The target is the ribosomal silencing factor RsfS from Bacillota.

Target sequence: MDPNVLKDEIVKILENKNGGDISVIDLANKSGIADFFVIATGKNPSHVKALAEAIEDKLAELNIDLIRSEGKNDARWIVLDYSYVIVHIFNAETRDFYCLETLWKER

Starting minibinder: MTLDELEKLLEEGELSDTQFFTLAMVFAKDADEEEKKLIKKIYKAIRKNKKKDTRKLRREFIKLKKKKENQ

A model of the two together, with the target as the first chain:
């Protein structure tokens, strides 16, 4: 699947499930591995997990393989690796701490 | 976040492998070819579930980035 189409599909899922502050970082092929980070905030641990589940359920229906998932136990920062797109679902506190978008712009 | 803070998080085991990789990608926005190769090695080791290699390579990335930021 085209990385742009995959990225857009993930954003739509997050919007439908009321993901907060949905953001996309275009990696500009910096490492040659992933094209995009998609970032969203969940209101609480259950919402963070539900956002991740919604992505996994929908993409599985589309026969899109999940390479790796991390961070589901405490739901502070869930990572879903879909190869060209890596999804990051944070609680608000953890998102503010790491500030991926700000760090990307400053560096 | 600074490289010293990233190093501390790594030493304390606060970051999963792909969480670290994400931060490494962000810190290496202006990466040269040496840094890009190391980032790529880290990701390949993660996908192959090579935990000892991943730990070693993560430390090598921190060291390399600190050296270049001091130049």

All structures and binding outcomes here are predictions from modelled interfaces, not measurements.

Q: The first step makes Thr18Ser in the binder's second helix and Lys29Glu in the following loop. What happens?

A: The design is predicted to bind more weakly than the start, which remains the current lead. Ser18 keeps threonine's hydrogen bonds to target Glu70. Lys29 lay against target Lys30, Trp104 and Arg107 and hydrogen-bonded to the Trp104 backbone. Glutamate, shorter and unable to donate that bond, touches only Arg107, making it the likelier cause.

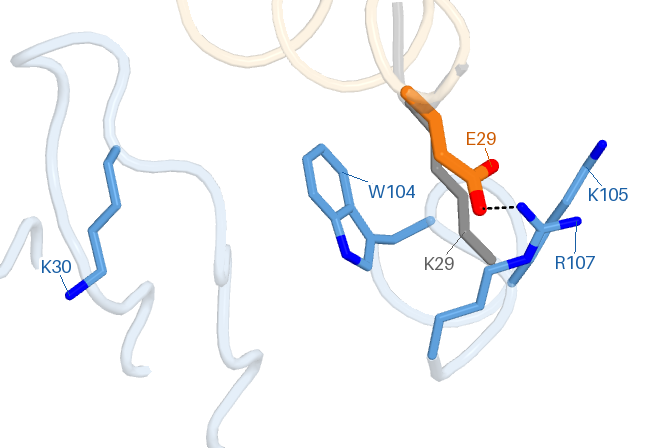
Lys29Glu near target Lys30, Trp104 and Arg107, with the old side chain gray, the new one orange and target residues blue. These views use one predicted model apiece and draw its polar contacts as dashes; the description keeps to bonds found in a majority of the models.

Q: How do Gln19Glu and Val26Ala, both in the binder's second helix, fare?

A: They bring a large predicted loss and are dropped. Gln19 hydrogen-bonded to the backbone of target Trp77, and Val26 nestled against target Leu103 and Trp104. The variant cannot be placed reliably on the target, so its contacts are unknown and neither mutation can be singled out.

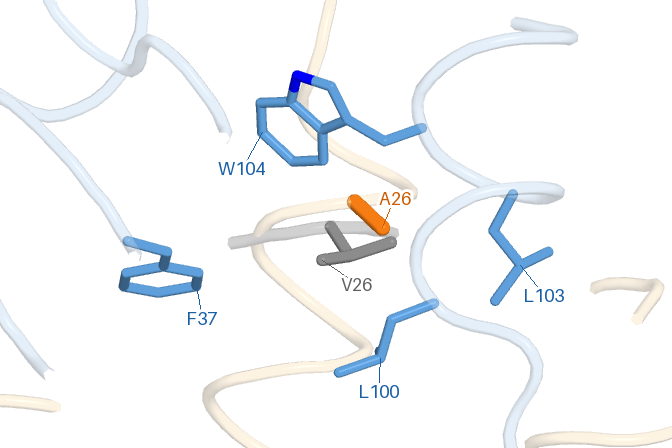
Val26Ala with target Phe37, Leu100, Leu103 and Trp104.

Q: What does Ser16Thr do in the loop before the binder's second helix?

A: Predicted binding is essentially unchanged, and the current lead stays. Both side chains offer a hydroxyl that hydrogen-bonds to target Glu70, so the extra methyl seems to add little.

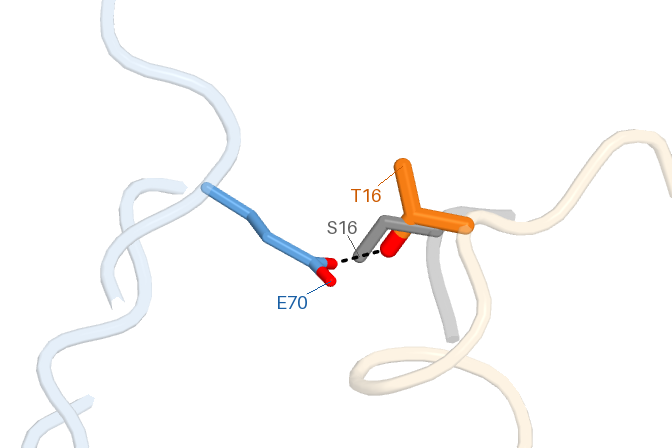
Ser16Thr beside target Glu70.

Q: What follows from Asp17Leu, early in the binder's second helix?

A: Weaker binding is predicted, so Asp17 stays. Either residue only grazes target Glu70, which explains little. Elsewhere some contacts form, but binder Lys29 and Tyr43 lose their hydrogen bonds to target Trp104 and Asp81, suggesting an indirect effect.

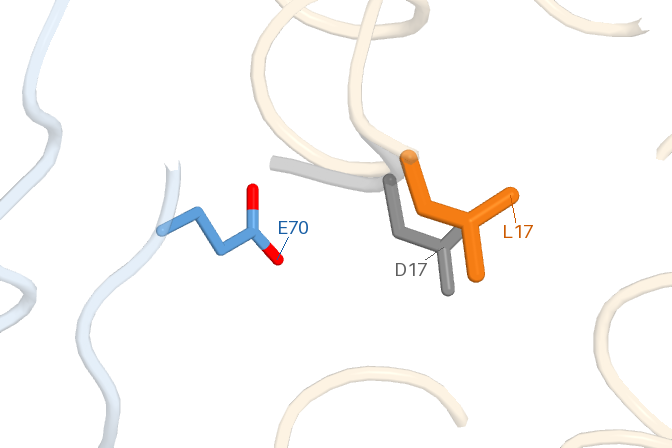
Asp17Leu near target Glu70.

Q: What if Gln19Glu is paired with Val26Leu in the same binder helix?

A: This is a predicted loss, and neither is kept. Leu26 retains valine's contacts and also reaches target Phe37 and Leu100. Glu19 still rests on target Trp77 but loses the hydrogen bond to its backbone, which may outweigh the added hydrophobic contact. The leucine could also fit less comfortably.

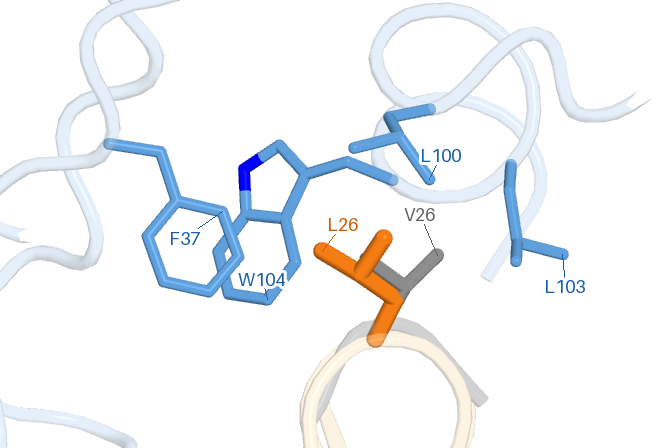
Val26Leu among target Phe37, Leu100, Leu103 and Trp104.

Q: How does the binder respond to Gln19Met and Ala28Arg, again in its second helix?

A: It is predicted to bind more weakly, so both are discarded. Met19 touches target Trp77 but lacks glutamine's hydrogen-bonding amide. Ala28 had no stable partner, and arginine merely brushes target Lys30. Losing the Trp77 bond is a plausible cause, shared with the previous step, though not isolated.

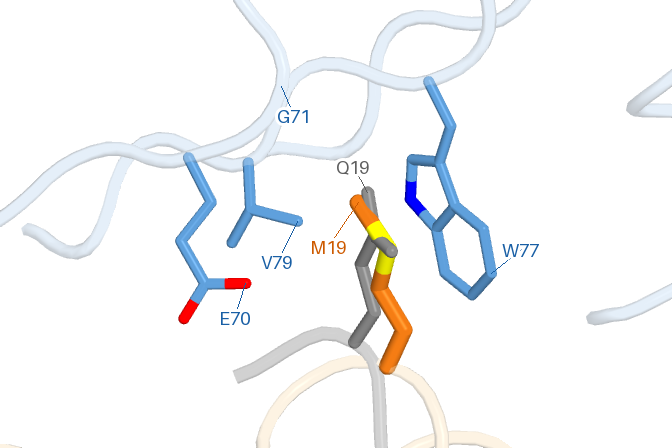
Gln19Met with target Glu70, Gly71, Trp77 and Val79.

Q: What does Thr18Ser do alone in the binder's second helix?

A: It gives a predicted gain and becomes the current lead. Serine preserves the hydrogen bonds to target Glu70 and the contact with target Val79. It now also fits against Glu70, to which binder Asp17 adds a backbone hydrogen bond. Shedding the methyl may allow a closer approach, and the result points to Lys29Glu as the first step's liability.

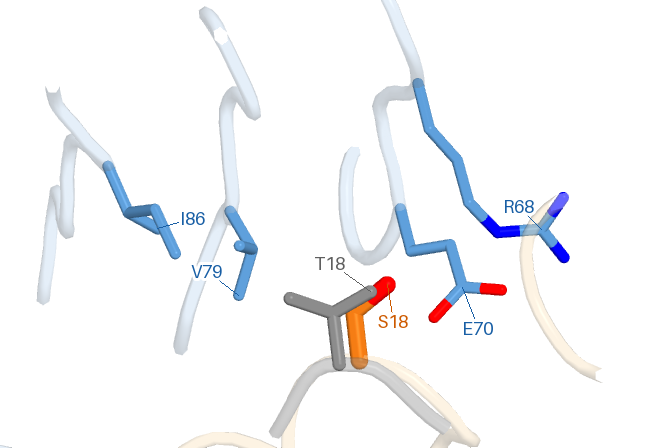
Thr18Ser with target Arg68, Glu70, Val79 and Ile86.

Q: What comes of Phe21Met in the binder's second helix with Lys29Trp in the following loop?

A: Predicted binding weakens, and the current lead stands. Phe21 leaned on target Ile33, whereas methionine finds no lasting contact. Trp29 still touches target Trp104 and Arg107 but gives up lysine's hydrogen bonds to their backbones. Either loss could matter.

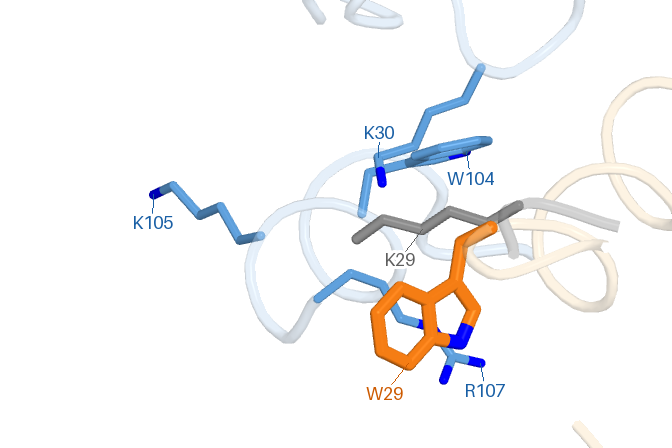
Lys29Trp beside target Lys30, Trp104, Lys105 and Arg107.

Q: What is the effect of Ser16Lys in the loop before the binder's second helix, with Lys44Arg in its third?

A: The design is predicted to bind more tightly, and both mutations join the current lead. Lys16 loses serine's hydrogen bond to target Glu70 but stays against it, where a positive charge may help, although no salt bridge appears. Neither residue at binder position 44 holds a steady target contact. The credit cannot be divided.

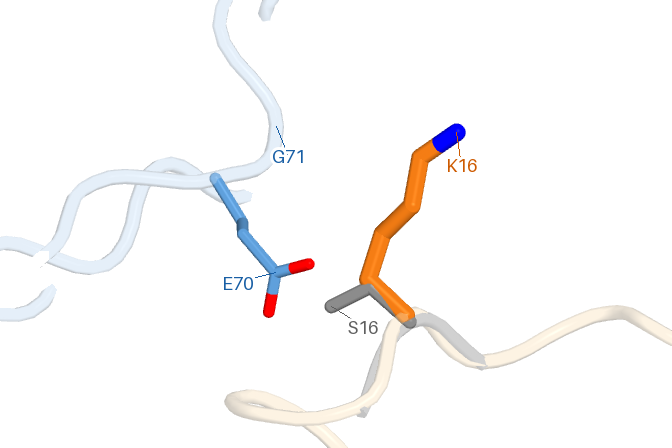
Ser16Lys near target Glu70 and Gly71.

Q: This step combines Leu15Phe, in that same binder loop, with Ile46Ala in the third helix. What results?

A: Much weaker binding is predicted, and both are rejected. Phe15 touches target Tyr98 as leucine did, but binder Leu9 loses its contact there. Ala46 keeps the backbone hydrogen bond to target Arg68 but not isoleucine's packing against it. Crowding at one site or a gap at the other could be responsible.

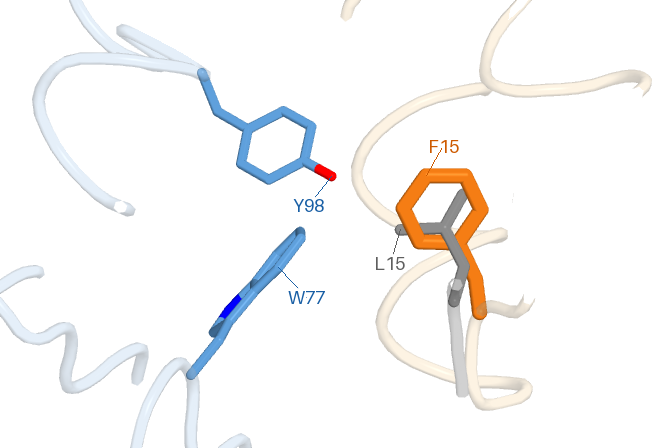
Leu15Phe beside target Trp77 and Tyr98.

Q: What about Tyr43Asn in the binder's third helix and Asn49Tyr in the loop beyond?

A: The pair yields a predicted loss and is set aside. Tyr43 spanned target Ile33 and Asp81, hydrogen-bonding to the latter, while the shorter asparagine reaches only Ile33. Tyr49 loses asparagine's hydrogen bond to target Arg68. New salt bridges elsewhere apparently do not compensate.

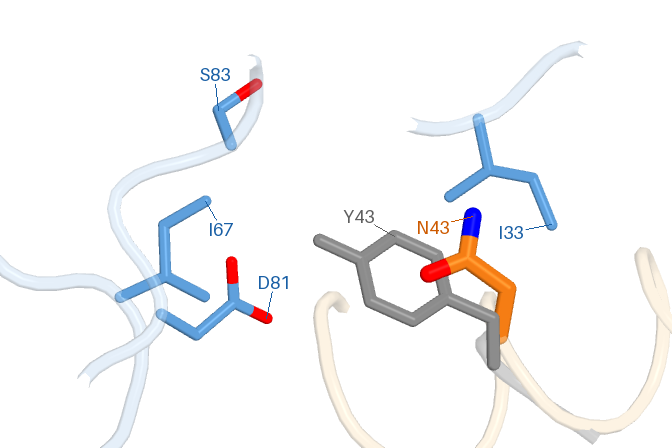
Tyr43Asn with target Ile33, Ile67, Asp81 and Ser83.

Q: How does Ile46Val fare in the binder's third helix?

A: It is predicted to bind more weakly, so isoleucine stays. Valine keeps both the backbone hydrogen bond and the packing with target Arg68, leaving no obvious explanation. Being a carbon shorter, it may cover the arginine less fully, which would also fit the alanine result.

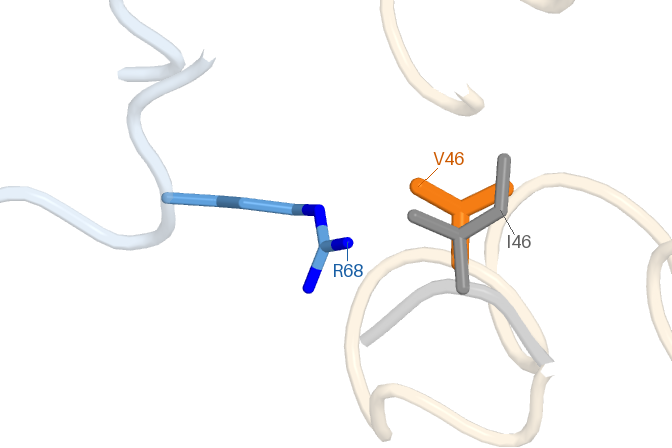
Ile46Val beside target Arg68.

Q: What happens with Met1Ile at the binder's N-terminus and Asp17Arg in its second helix?

A: The predicted loss is large, and neither carries forward. Met1 rested on target Tyr98, which isoleucine hardly reaches. Arg17 escapes aspartate's like-charge pairing with target Glu70, but loses the backbone hydrogen bond there and brings its positive charge near target Arg68. Both mutations may contribute.

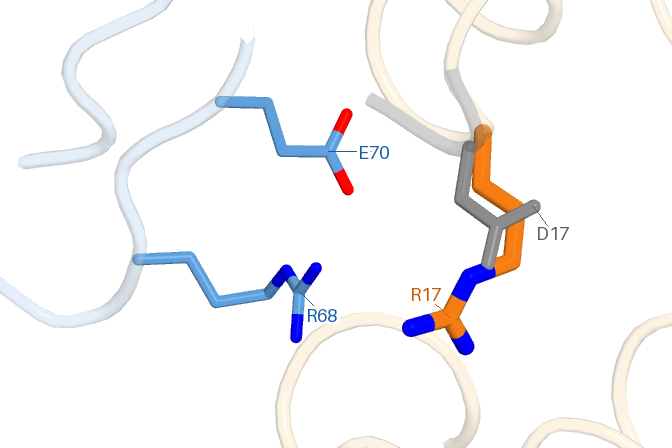
Asp17Arg near target Arg68 and Glu70.

Q: What does Val26Gly do in the binder's second helix?

A: The design is predicted to bind far more weakly, so valine remains. Glycine scarcely meets target Leu103 and Trp104, probably leaving a hydrophobic hollow unfilled, and it may loosen the helix. This suggests that Val26Ala contributed to the second step's large loss.

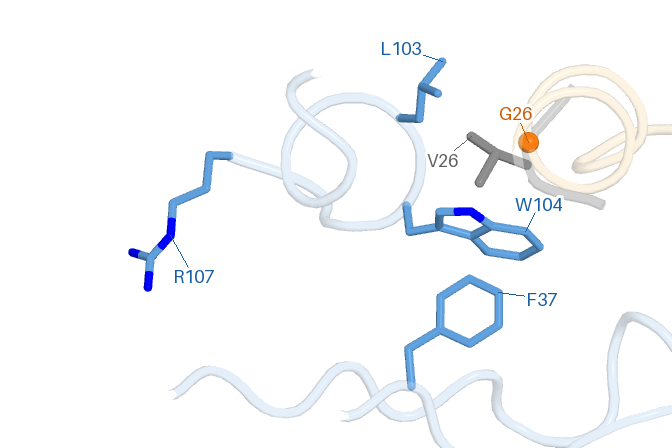
Val26Gly with target Phe37, Leu103, Trp104 and Arg107.

Q: And Ala31Gly, in the loop between the binder's second and third helices?

A: Tighter binding is predicted, making this the current lead. Neither residue has a steady target contact, though binder Lys16 newly touches target Gly71. Glycine may ease the turn, but the contacts do not establish why it helps.

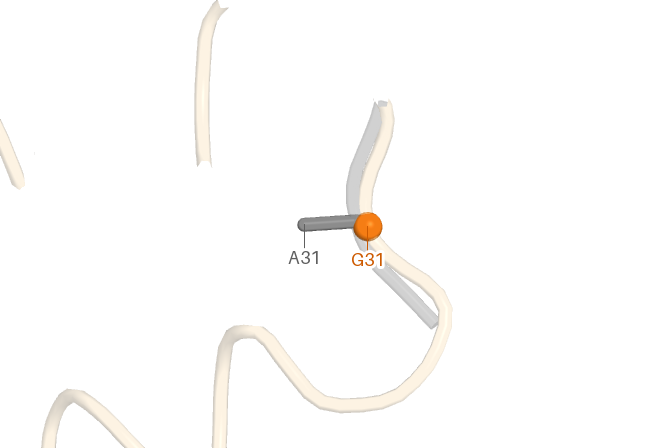
Ala31Gly, with no target residue close enough to be drawn.

Q: How does Ile39Gln play out in the binder's third helix?

A: It is a predicted loss and is not adopted. Both residues only skim target Ile33, and binder Lys16 loses its Gly71 contact. The direct contacts explain little, but a polar side chain may support the binder's own packing less well.

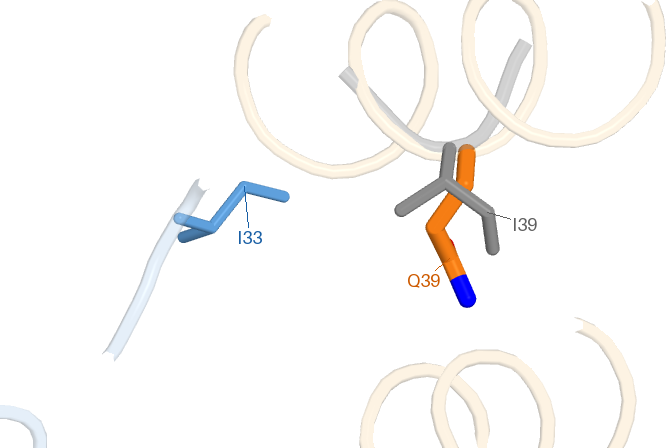
Ile39Gln near target Ile33.

The best design overall carries Ser16Lys, Thr18Ser, Ala31Gly and Lys44Arg. It has a confidently modelled interface and is predicted to bind far more tightly than the start.

Final sequence: MTLDELEKLLEEGELKDSQFFTLAMVFAKDGDEEEKKLIKKIYRAIRKNKKKDTRKLRREFIKLKKKKENQ

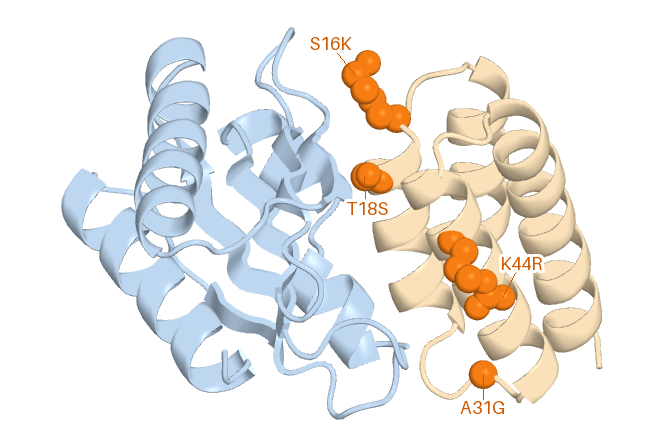
The final complex, with the target pale blue, the binder pale orange and side chains that differ from the start as orange spheres.

The predictions favor a binder whose second helix covers the target's hydrophobic surface. Binder Thr22, Leu23 and Met25 between them meet target Phe37, Trp77, Tyr98 and Leu100, while Val26 fits against target Leu103 and Trp104. Binder Met1, Leu9 and Leu15 add nonpolar cover on target Tyr98, and Phe21 on target Ile33.

Around this core, they favor a small hydroxyl at binder position 18 for target Glu70, an amide at 19 for the target's Trp77 backbone, and lysine at 29 for its Trp104 backbone. Binder Tyr43 supplies a long-reaching hydroxyl for target Asp81, and Ile46 a hydrophobic side chain for target Arg68. Away from direct contact, glycine is preferred at binder position 31 and isoleucine over glutamine at 39.

The predictions argue against shrinking binder Val26 or Ile46 and against leucine at 17. Less certainly, since these mutations came in pairs, they discourage arginine at 17 and giving up the hydrogen bonds of binder Gln19, Lys29 or Tyr43.